Shaping a minibinder for the bacterial UPF0102 protein A2Z21_08125

This site poses a mixed chemical problem: greasy helix and strand side chains lie beside loops offering acidic groups and exposed backbone. A binder, here 94 residues long, must cover the former while replacing the hydrogen bonds that water makes with the latter. All structures and effects on binding below come from computation, not experiment.

Target, possibly one domain of the protein: MGKSLERGKRGEKQAADFLRGHGYQIIEENYRWRGGEIDLIARDGDFLVFVEVKARSSEAFGLPEEFVNAAKQHKLIRTAQRYLLQHPTELNVRFDVVALSGGTARLHQNAFSLEG

Starting binder: SYREEIIVSRTIEALREVARRAVENDNTGPIILRLAQAVNETGKATAQSEEERAFAKKVREAARIVMAKFFEAGNTDPLEILAALEEALEELLQ

Predicted structure:
């Protein structure tokens, strides 16, 4: 594995450990298909949570660290829809962001909504 | 049964509202998630007994089958999906 893939894998492991410390149950890591991917899928109480893991430099250009641009939101939504159709659930759905900065992490619950 | 008819009727009503808003807002990207959520929420809000919760599970599965077909086809048309859902759910009543 190259350095880039190992850094990404370490970041996702850090986020998963952080979420477990907040009471999340990690269900799946690196869920992917042709139309997109989701870094982490977890359960938080009555929510099935799709988690995007981001590095701190995402705050460039004045955007908040939890920001997920429209194109990325679209891919996350499509991939979450695929997951739900393959894994039926009664849980409500939520999209969270974990922002990593060095050895620390910050959790942003409900980072964007499914406004219809 | 009377309770099953209520569950189906309220589920269809919730699905109609999701479809209406998607058309009005021109926002069909999350349509499958929004429809699935409406089915889940309506089933939990309406089913009062274990038998009714089992029926609500049948409603969710029937809806899931329809939504899976539209997802695989890449068809996010809210009114076409709604029509197929109504037909499938009404079939559960006979």
């Amino acid at each position: 594995m190259g350095k880039s893939l190992e850094r990404g894998k370490r970041g996702e492991k850090q986020a998963a450990d952080f979420l477990r410390g907040h009471g999340y149950q990690i269900i799946e890591e690196n869920y992917r298909w042709r139309g997109g991917e989701i870094d982490l899928i977890a359960r938080d109480g009555d929510f099935l949570v799709f988690v995007e893991v981001k590095a701190r430099s995402s705050e460039a250009f004045g955007l908040p660290e939890e920001f997920v641009n429209a194109a990325k939101q679209h891919k996350l939504i499509r991939t979450a829809q695929r997951y739900l159709l393959q894994h039926p659930t009664e849980l409500n759905v939520r999209f969270d962001v974990v922002a990593l900065s060095g050895g620390t992490a910050r959790l942003h619950q409900n980072a964007f909504s499914l406004e219809g | 049964s009377y309770r099953e008819e209520i569950i189906v009727s309220r589920t269809i009503e919730a699905l109609r509202e999701v479809a209406r808003r998607a058309v009005e807002n021109d926002n069909t990207g999350p349509i499958i998630l929004r429809l699935a959520q409406a089915v889940n929420e309506t089933g939990k809000a309406t089913a009062q007994s274990e038998e009714e919760r089992a029926f609500a599970k049948k409603v969710r599965e029937a809806a899931r089958i329809v939504m899976a077909k539209f997802f695989e086809a890449g068809n996010t048309d809210p009114l076409e999906i709604l029509a197929a859902l109504e037909e499938a759910l009404e079939e559960l009543l006979q």

Each design alters the best design so far and is compared with it. Changes always refer to binder residues.

Does binding rise after L33Y and K44Y? Prediction: no, it falls sharply, and no reliable complex emerges. Binder Leu33, in helix 2, originally nestles among target Ile77, Ala80, Gln81, Leu84, Phe95 and Leu114, while Lys44 hydrogen-bonds to the target's Glu90 backbone. Tyrosine may overfill that pocket, but either change could be responsible.

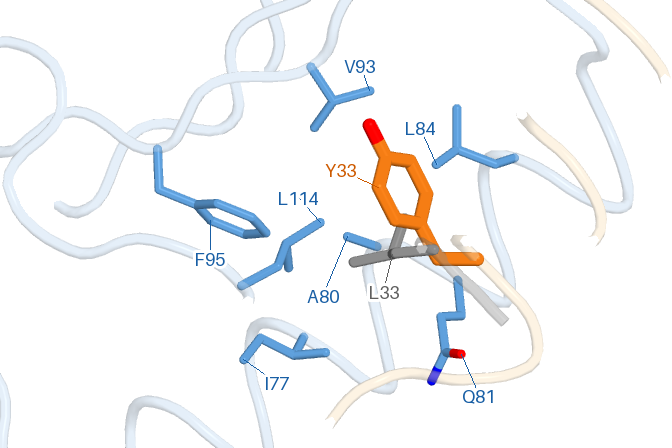
L33Y near target Leu84, Phe95 and Leu114, with the old side chain gray, the new one orange and target residues blue. Dashes in these pictures mark polar contacts in a single prediction; the text counts only contacts that most of the models share.

Is binding gained or reduced with R21K? Prediction: neither; it is about the same. Arg21, in binder helix 1, only grazes target Gly116, and lysine makes no lasting contact, so little seems at stake.

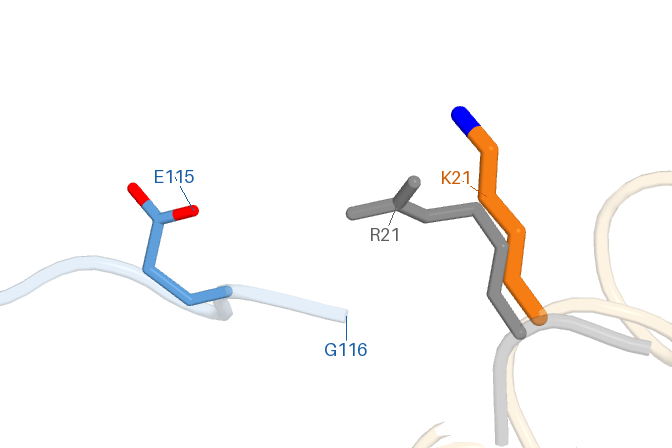
R21K with target Glu115 and Gly116.

Are L33I and A68I likely to strengthen binding? Prediction: no, they probably weaken it greatly, leaving the pose uncertain. One reshapes the binder's pocket residue; the other enlarges Ala68, in helix 3, which brushes target Leu85. Branched side chains can crowd neighbors, but the two effects cannot be separated here.

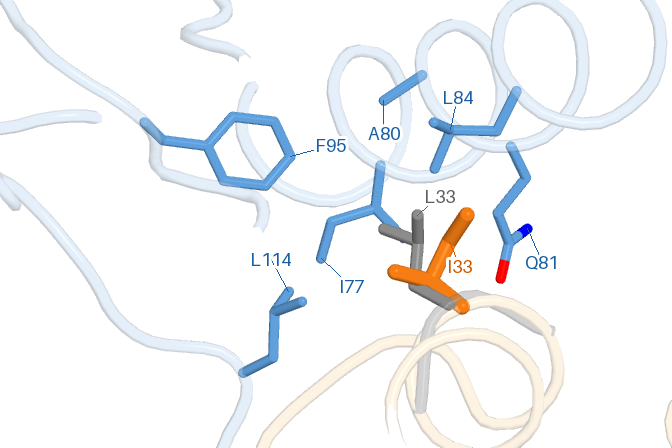
L33I, laid onto the earlier design's pose, near target Leu84, Phe95 and Leu114.

Does binding rise after I32V? Prediction: no, it stays roughly flat. In binder helix 2, valine preserves isoleucine's packing against target Gln81 and Leu85 and its backbone hydrogen bond to Gln81. New polar contacts from binder Gly29 and Arg34 bring no evident benefit.

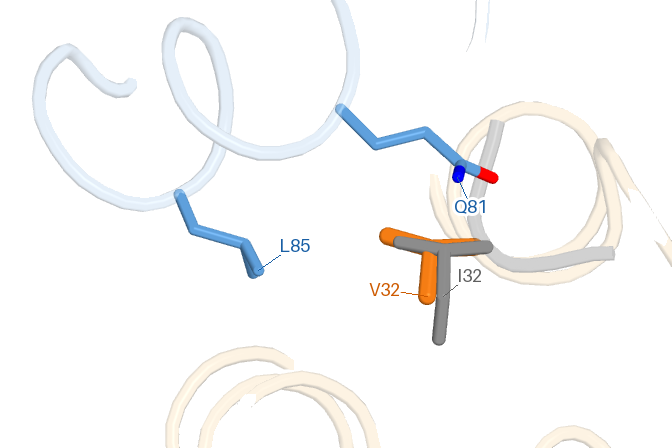
I32V with target Gln81 and Leu85.

Is binding gained or reduced with E4R? Prediction: gained. Neither side chain at this helix 1 position steadily touches the target, so contacts do not explain the result. E4R is carried forward.

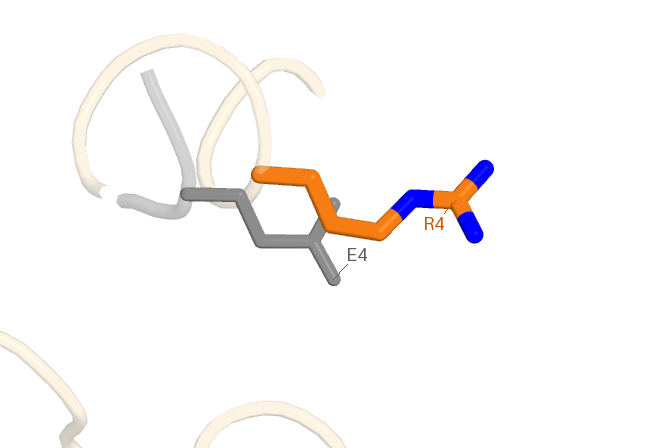
E4R, with no target residue close enough to be drawn.

Is R60K likely to strengthen binding? Prediction: no, it probably weakens it. Arg60, in binder helix 3, lies against target Glu90 and forms a salt bridge with it. Lysine keeps the bridge and hydrogen-bonds to the target's Thr89 backbone, but loses the packing. Arginine's broad, flat tip may therefore matter alongside its charge.

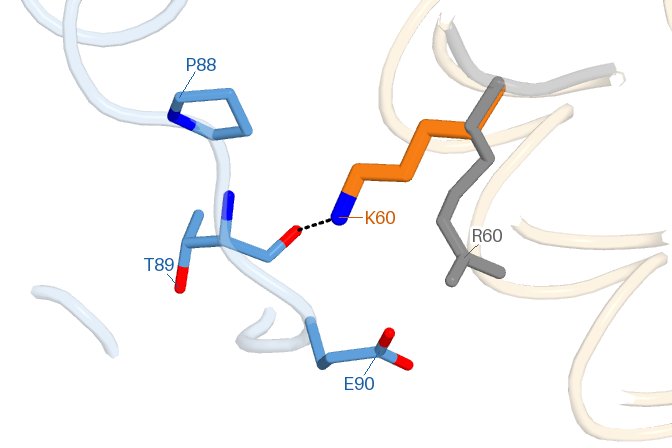
R60K with target Pro88, Thr89 and Glu90.

Does binding rise after L33I and Q37E? Prediction: yes, it rises sharply. Binder Ile33 gives up target Ala80 but otherwise fills the same pocket, which here includes Val93. A turn along helix 2, Gln37 only skims target Asn92, whereas Glu37 rests against it and hydrogen-bonds to the Val93 backbone. Binder Asn27 replaces Arg34 in bonding to the target's Leu114 backbone.

Both changes are kept, and they share the credit. Since isoleucine can suit this pocket, the earlier setback may stem from A68I or from that pairing.

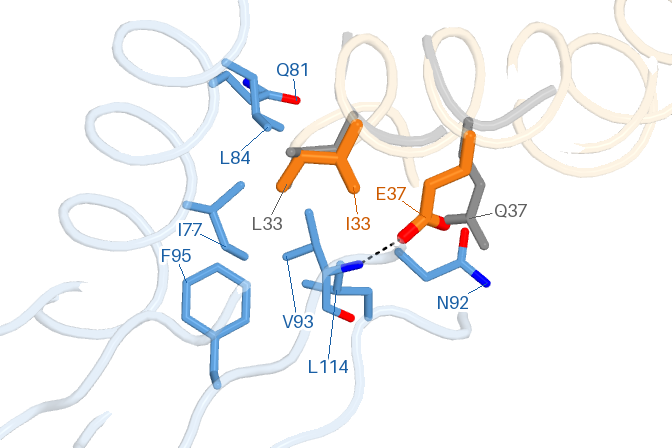
L33I and Q37E with target Leu84, Asn92, Val93 and Phe95.

Is binding gained or reduced with N25R? Prediction: neither; it is essentially unchanged. Asn25, in binder helix 1, has no steady partner at this stage, while arginine forms a salt bridge with target Glu115. Such pairs often barely repay the cost of shedding water.

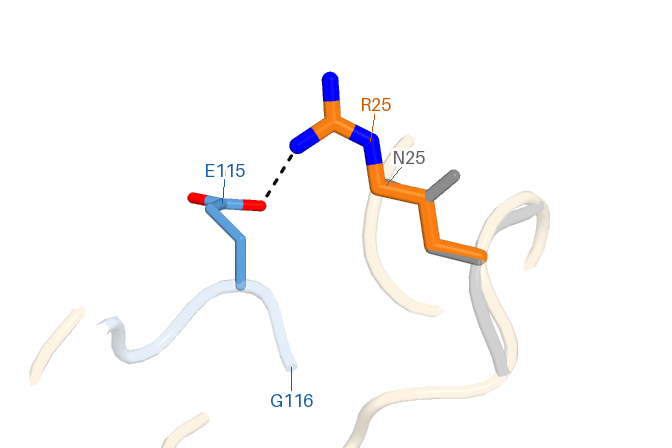
N25R with target Glu115 and Gly116.

Are I33M and R60M likely to strengthen binding? Prediction: no, they probably weaken it greatly. Binder Met33 still occupies the pocket and adds target Ala80, but uncharged Met60 lets go of target Glu90. The binder also loses Glu37's contacts and Arg34's salt bridge. Removing Arg60 is a plausible contributor, given the lysine result.

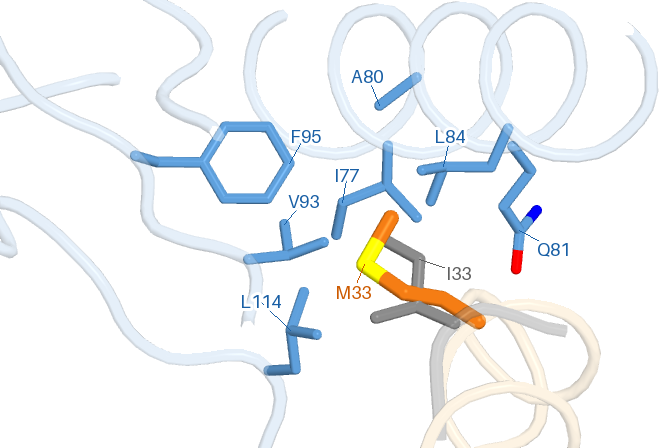
I33M with target Ala80, Leu84, Val93 and Phe95.

Does binding rise after I33L and R34L? Prediction: no, it stays about level. Binder Leu33 regains target Ala80, and neighboring Leu34 keeps arginine's packing on target Leu114 without its salt bridge to Glu115. Binder Glu37's contacts also vanish, while Arg64 picks up target Pro88. The lost polar links appear dispensable in this combination.

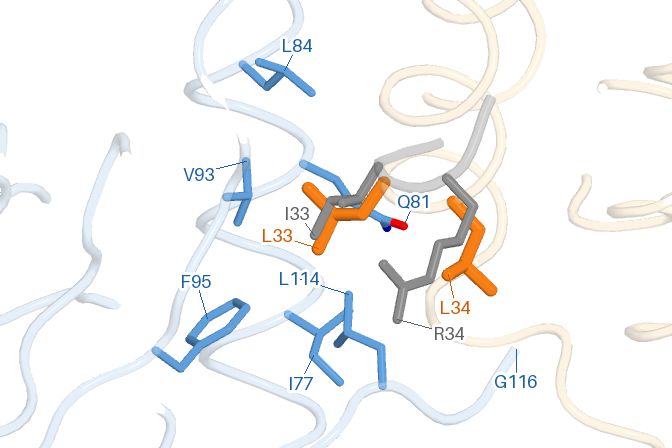
I33L and R34L with target Leu84, Phe95 and Leu114.

Is binding gained or reduced with P30R and I33M? Prediction: greatly reduced, with no dependable pose. Binder Pro30 sits on target Leu114 in the loop leading into helix 2. Losing its rigid ring may loosen that loop, though methionine in the pocket could also be at fault.

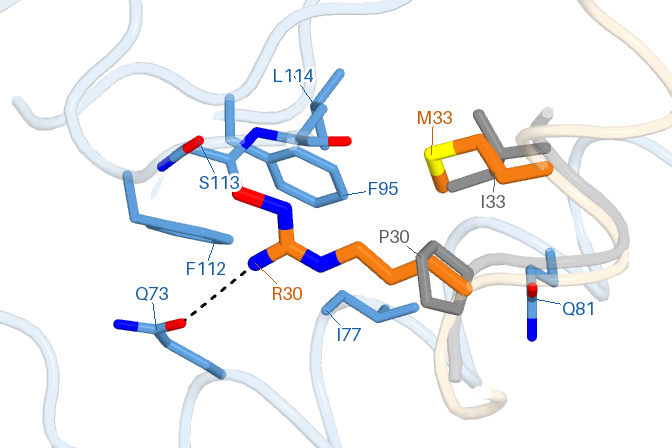
P30R and I33M near target Ile77, Phe95 and Leu114.

Are A36L and M67L likely to strengthen binding? Prediction: yes, likely. In binder helix 2, Ala36 has no steady target contact, whereas leucine just reaches target Leu84 and Leu85. In helix 3, Leu67 grazes target Leu85 as methionine does. Snugger nonpolar packing is possible, but these light contacts explain little. Both changes are carried forward.

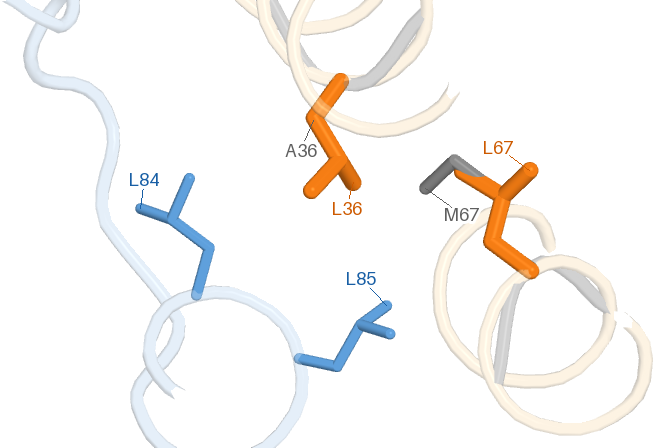
A36L and M67L with target Leu84 and Leu85.

Does binding rise after A68M? Prediction: no, it stays nearly flat. Binder Met68 packs against target Leu85, which alanine only brushes. A flexible chain apparently fits here, but the extra contact earns nothing clear.

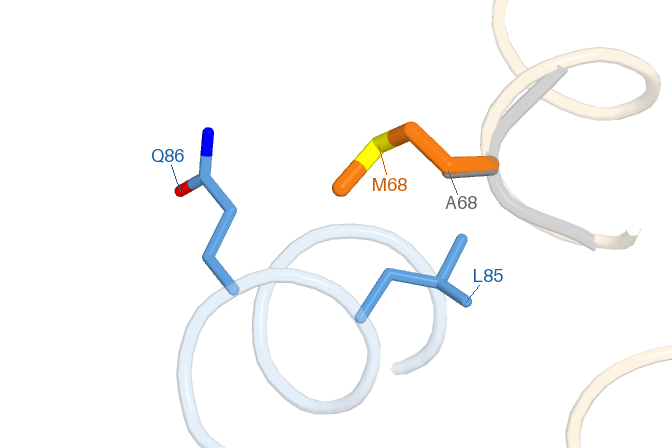
A68M with target Leu85 and Gln86.

Is binding gained or reduced with P30E and R34Y? Prediction: greatly reduced. Binder Glu30 lies against target Ile77 and Leu114, putting charge on a greasy surface. Tyr34 stays on target Leu114 but trades the Glu115 salt bridge for packing and a backbone hydrogen bond. Binder Asn27 loses its bonds to the Leu114 and Glu115 backbone, suggesting that the pair disturbs the loop.

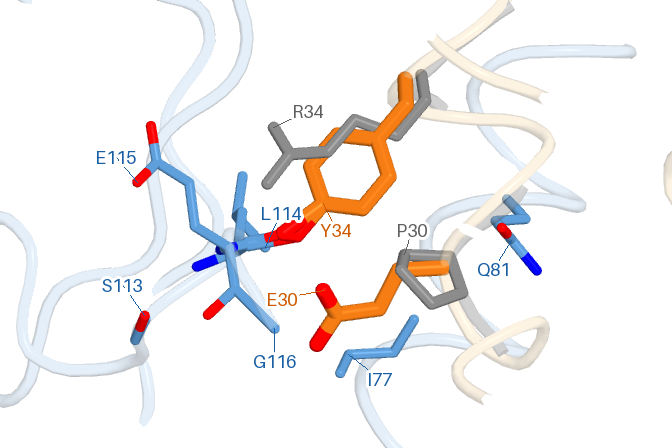
P30E and R34Y with target Ile77, Leu114 and Glu115.

Is K57R likely to strengthen binding? Prediction: no, it is probably neutral. Lys57, in binder helix 3, scarcely reaches target Glu90, and arginine finds no steady partner, so this position seems peripheral.

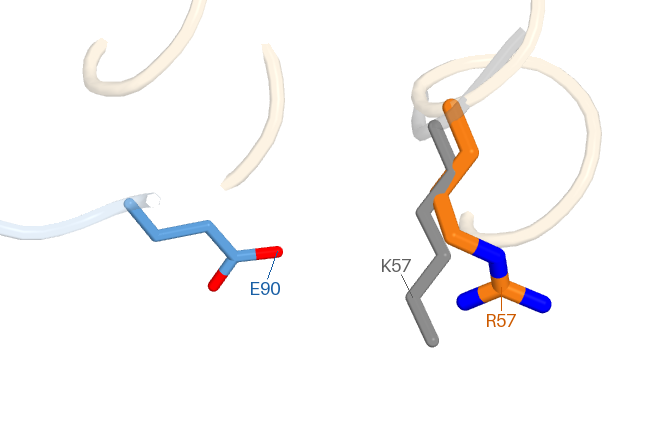
K57R with target Glu90.

Does binding rise after P30E and R60Y? Prediction: no, it falls. Binder Glu30 keeps proline's contact with target Leu114 and hydrogen-bonds to Ser113 and nearby backbone, but approaches the like charge of Glu115. Tyr60 leaves target Glu90 for Pro88 and the Thr89 backbone, while binder Lys57 takes over the salt bridge. Charge repulsion and the loss of arginine could both contribute.

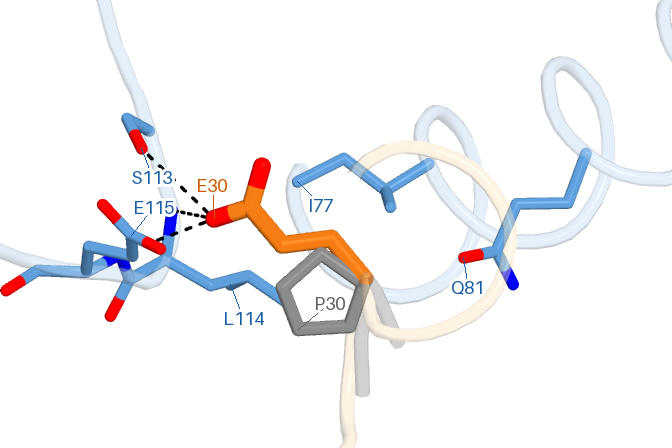
P30E with target Ser113, Leu114 and Glu115.

Is binding gained or reduced with N27A and L36F? Prediction: reduced. Binder Asn27 hydrogen-bonds from its loop to the backbone of target Leu114 and Glu115; alanine, lacking the amide, merely rests on Gly116. Bulkier Phe36 grazes target Pro88 and Thr89 instead of Leu84 and Leu85. Either shift could account for the decline.

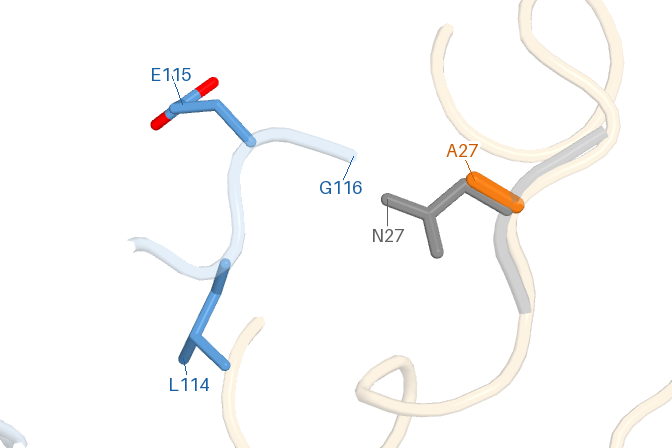
N27A with target Leu114, Glu115 and Gly116.

The best design overall carries E4R, L33I, A36L, Q37E and M67L. It is predicted to bind far better than the start, with a confidently modelled interface.

Final binder: SYRREIIVSRTIEALREVARRAVENDNTGPIIIRLLEAVNETGKATAQSEEERAFAKKVREAARIVLAKFFEAGNTDPLEILAALEEALEELLQ

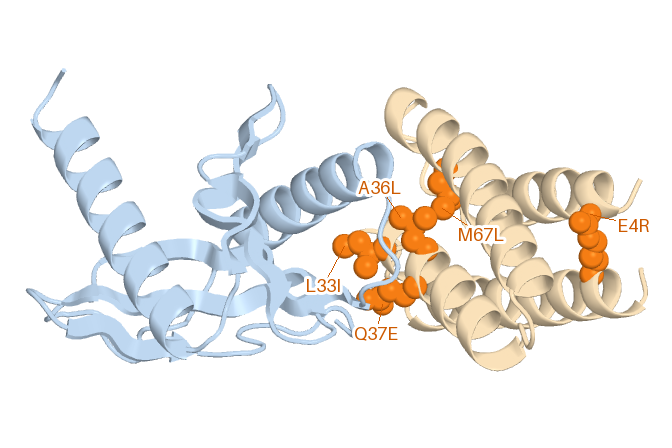
The final complex, with the target pale blue, the binder pale orange and side chains that differ from the start as orange spheres.

What does this target want? The predictions favor isoleucine or leucine at binder position 33, in the pocket lined by target Leu84, Val93, Phe95 and Leu114. Isoleucine or valine at 32 covers target Gln81 and Leu85, and the binder backbone around it hydrogen-bonds to Gln81. Binder Phe71, never varied, spans target Trp33, Arg78, Gln81, Arg82 and Leu85. Leucines at 36 and 67 are favored as a pair.

Around this core, the predictions favor binder Arg60 against target Glu90, Pro30 on Leu114, and Asn27 bonding to the target's terminal backbone. Binder Glu37, introduced together with Ile33, meets the strand at target Asn92 and Val93, while Asn40, Lys44 and Arg64 bond to backbone between target Leu85 and Glu90. Binder Arg4 helps for reasons unexplained.

The predictions argue against replacing Arg60, even with lysine. Charged residues at 30, tyrosine or methionine at 33 and isoleucine at 68 also warrant caution, though each appears only alongside another change. Added contacts at the rim, as from binder Arg25 or Met68, bring no clear predicted gain.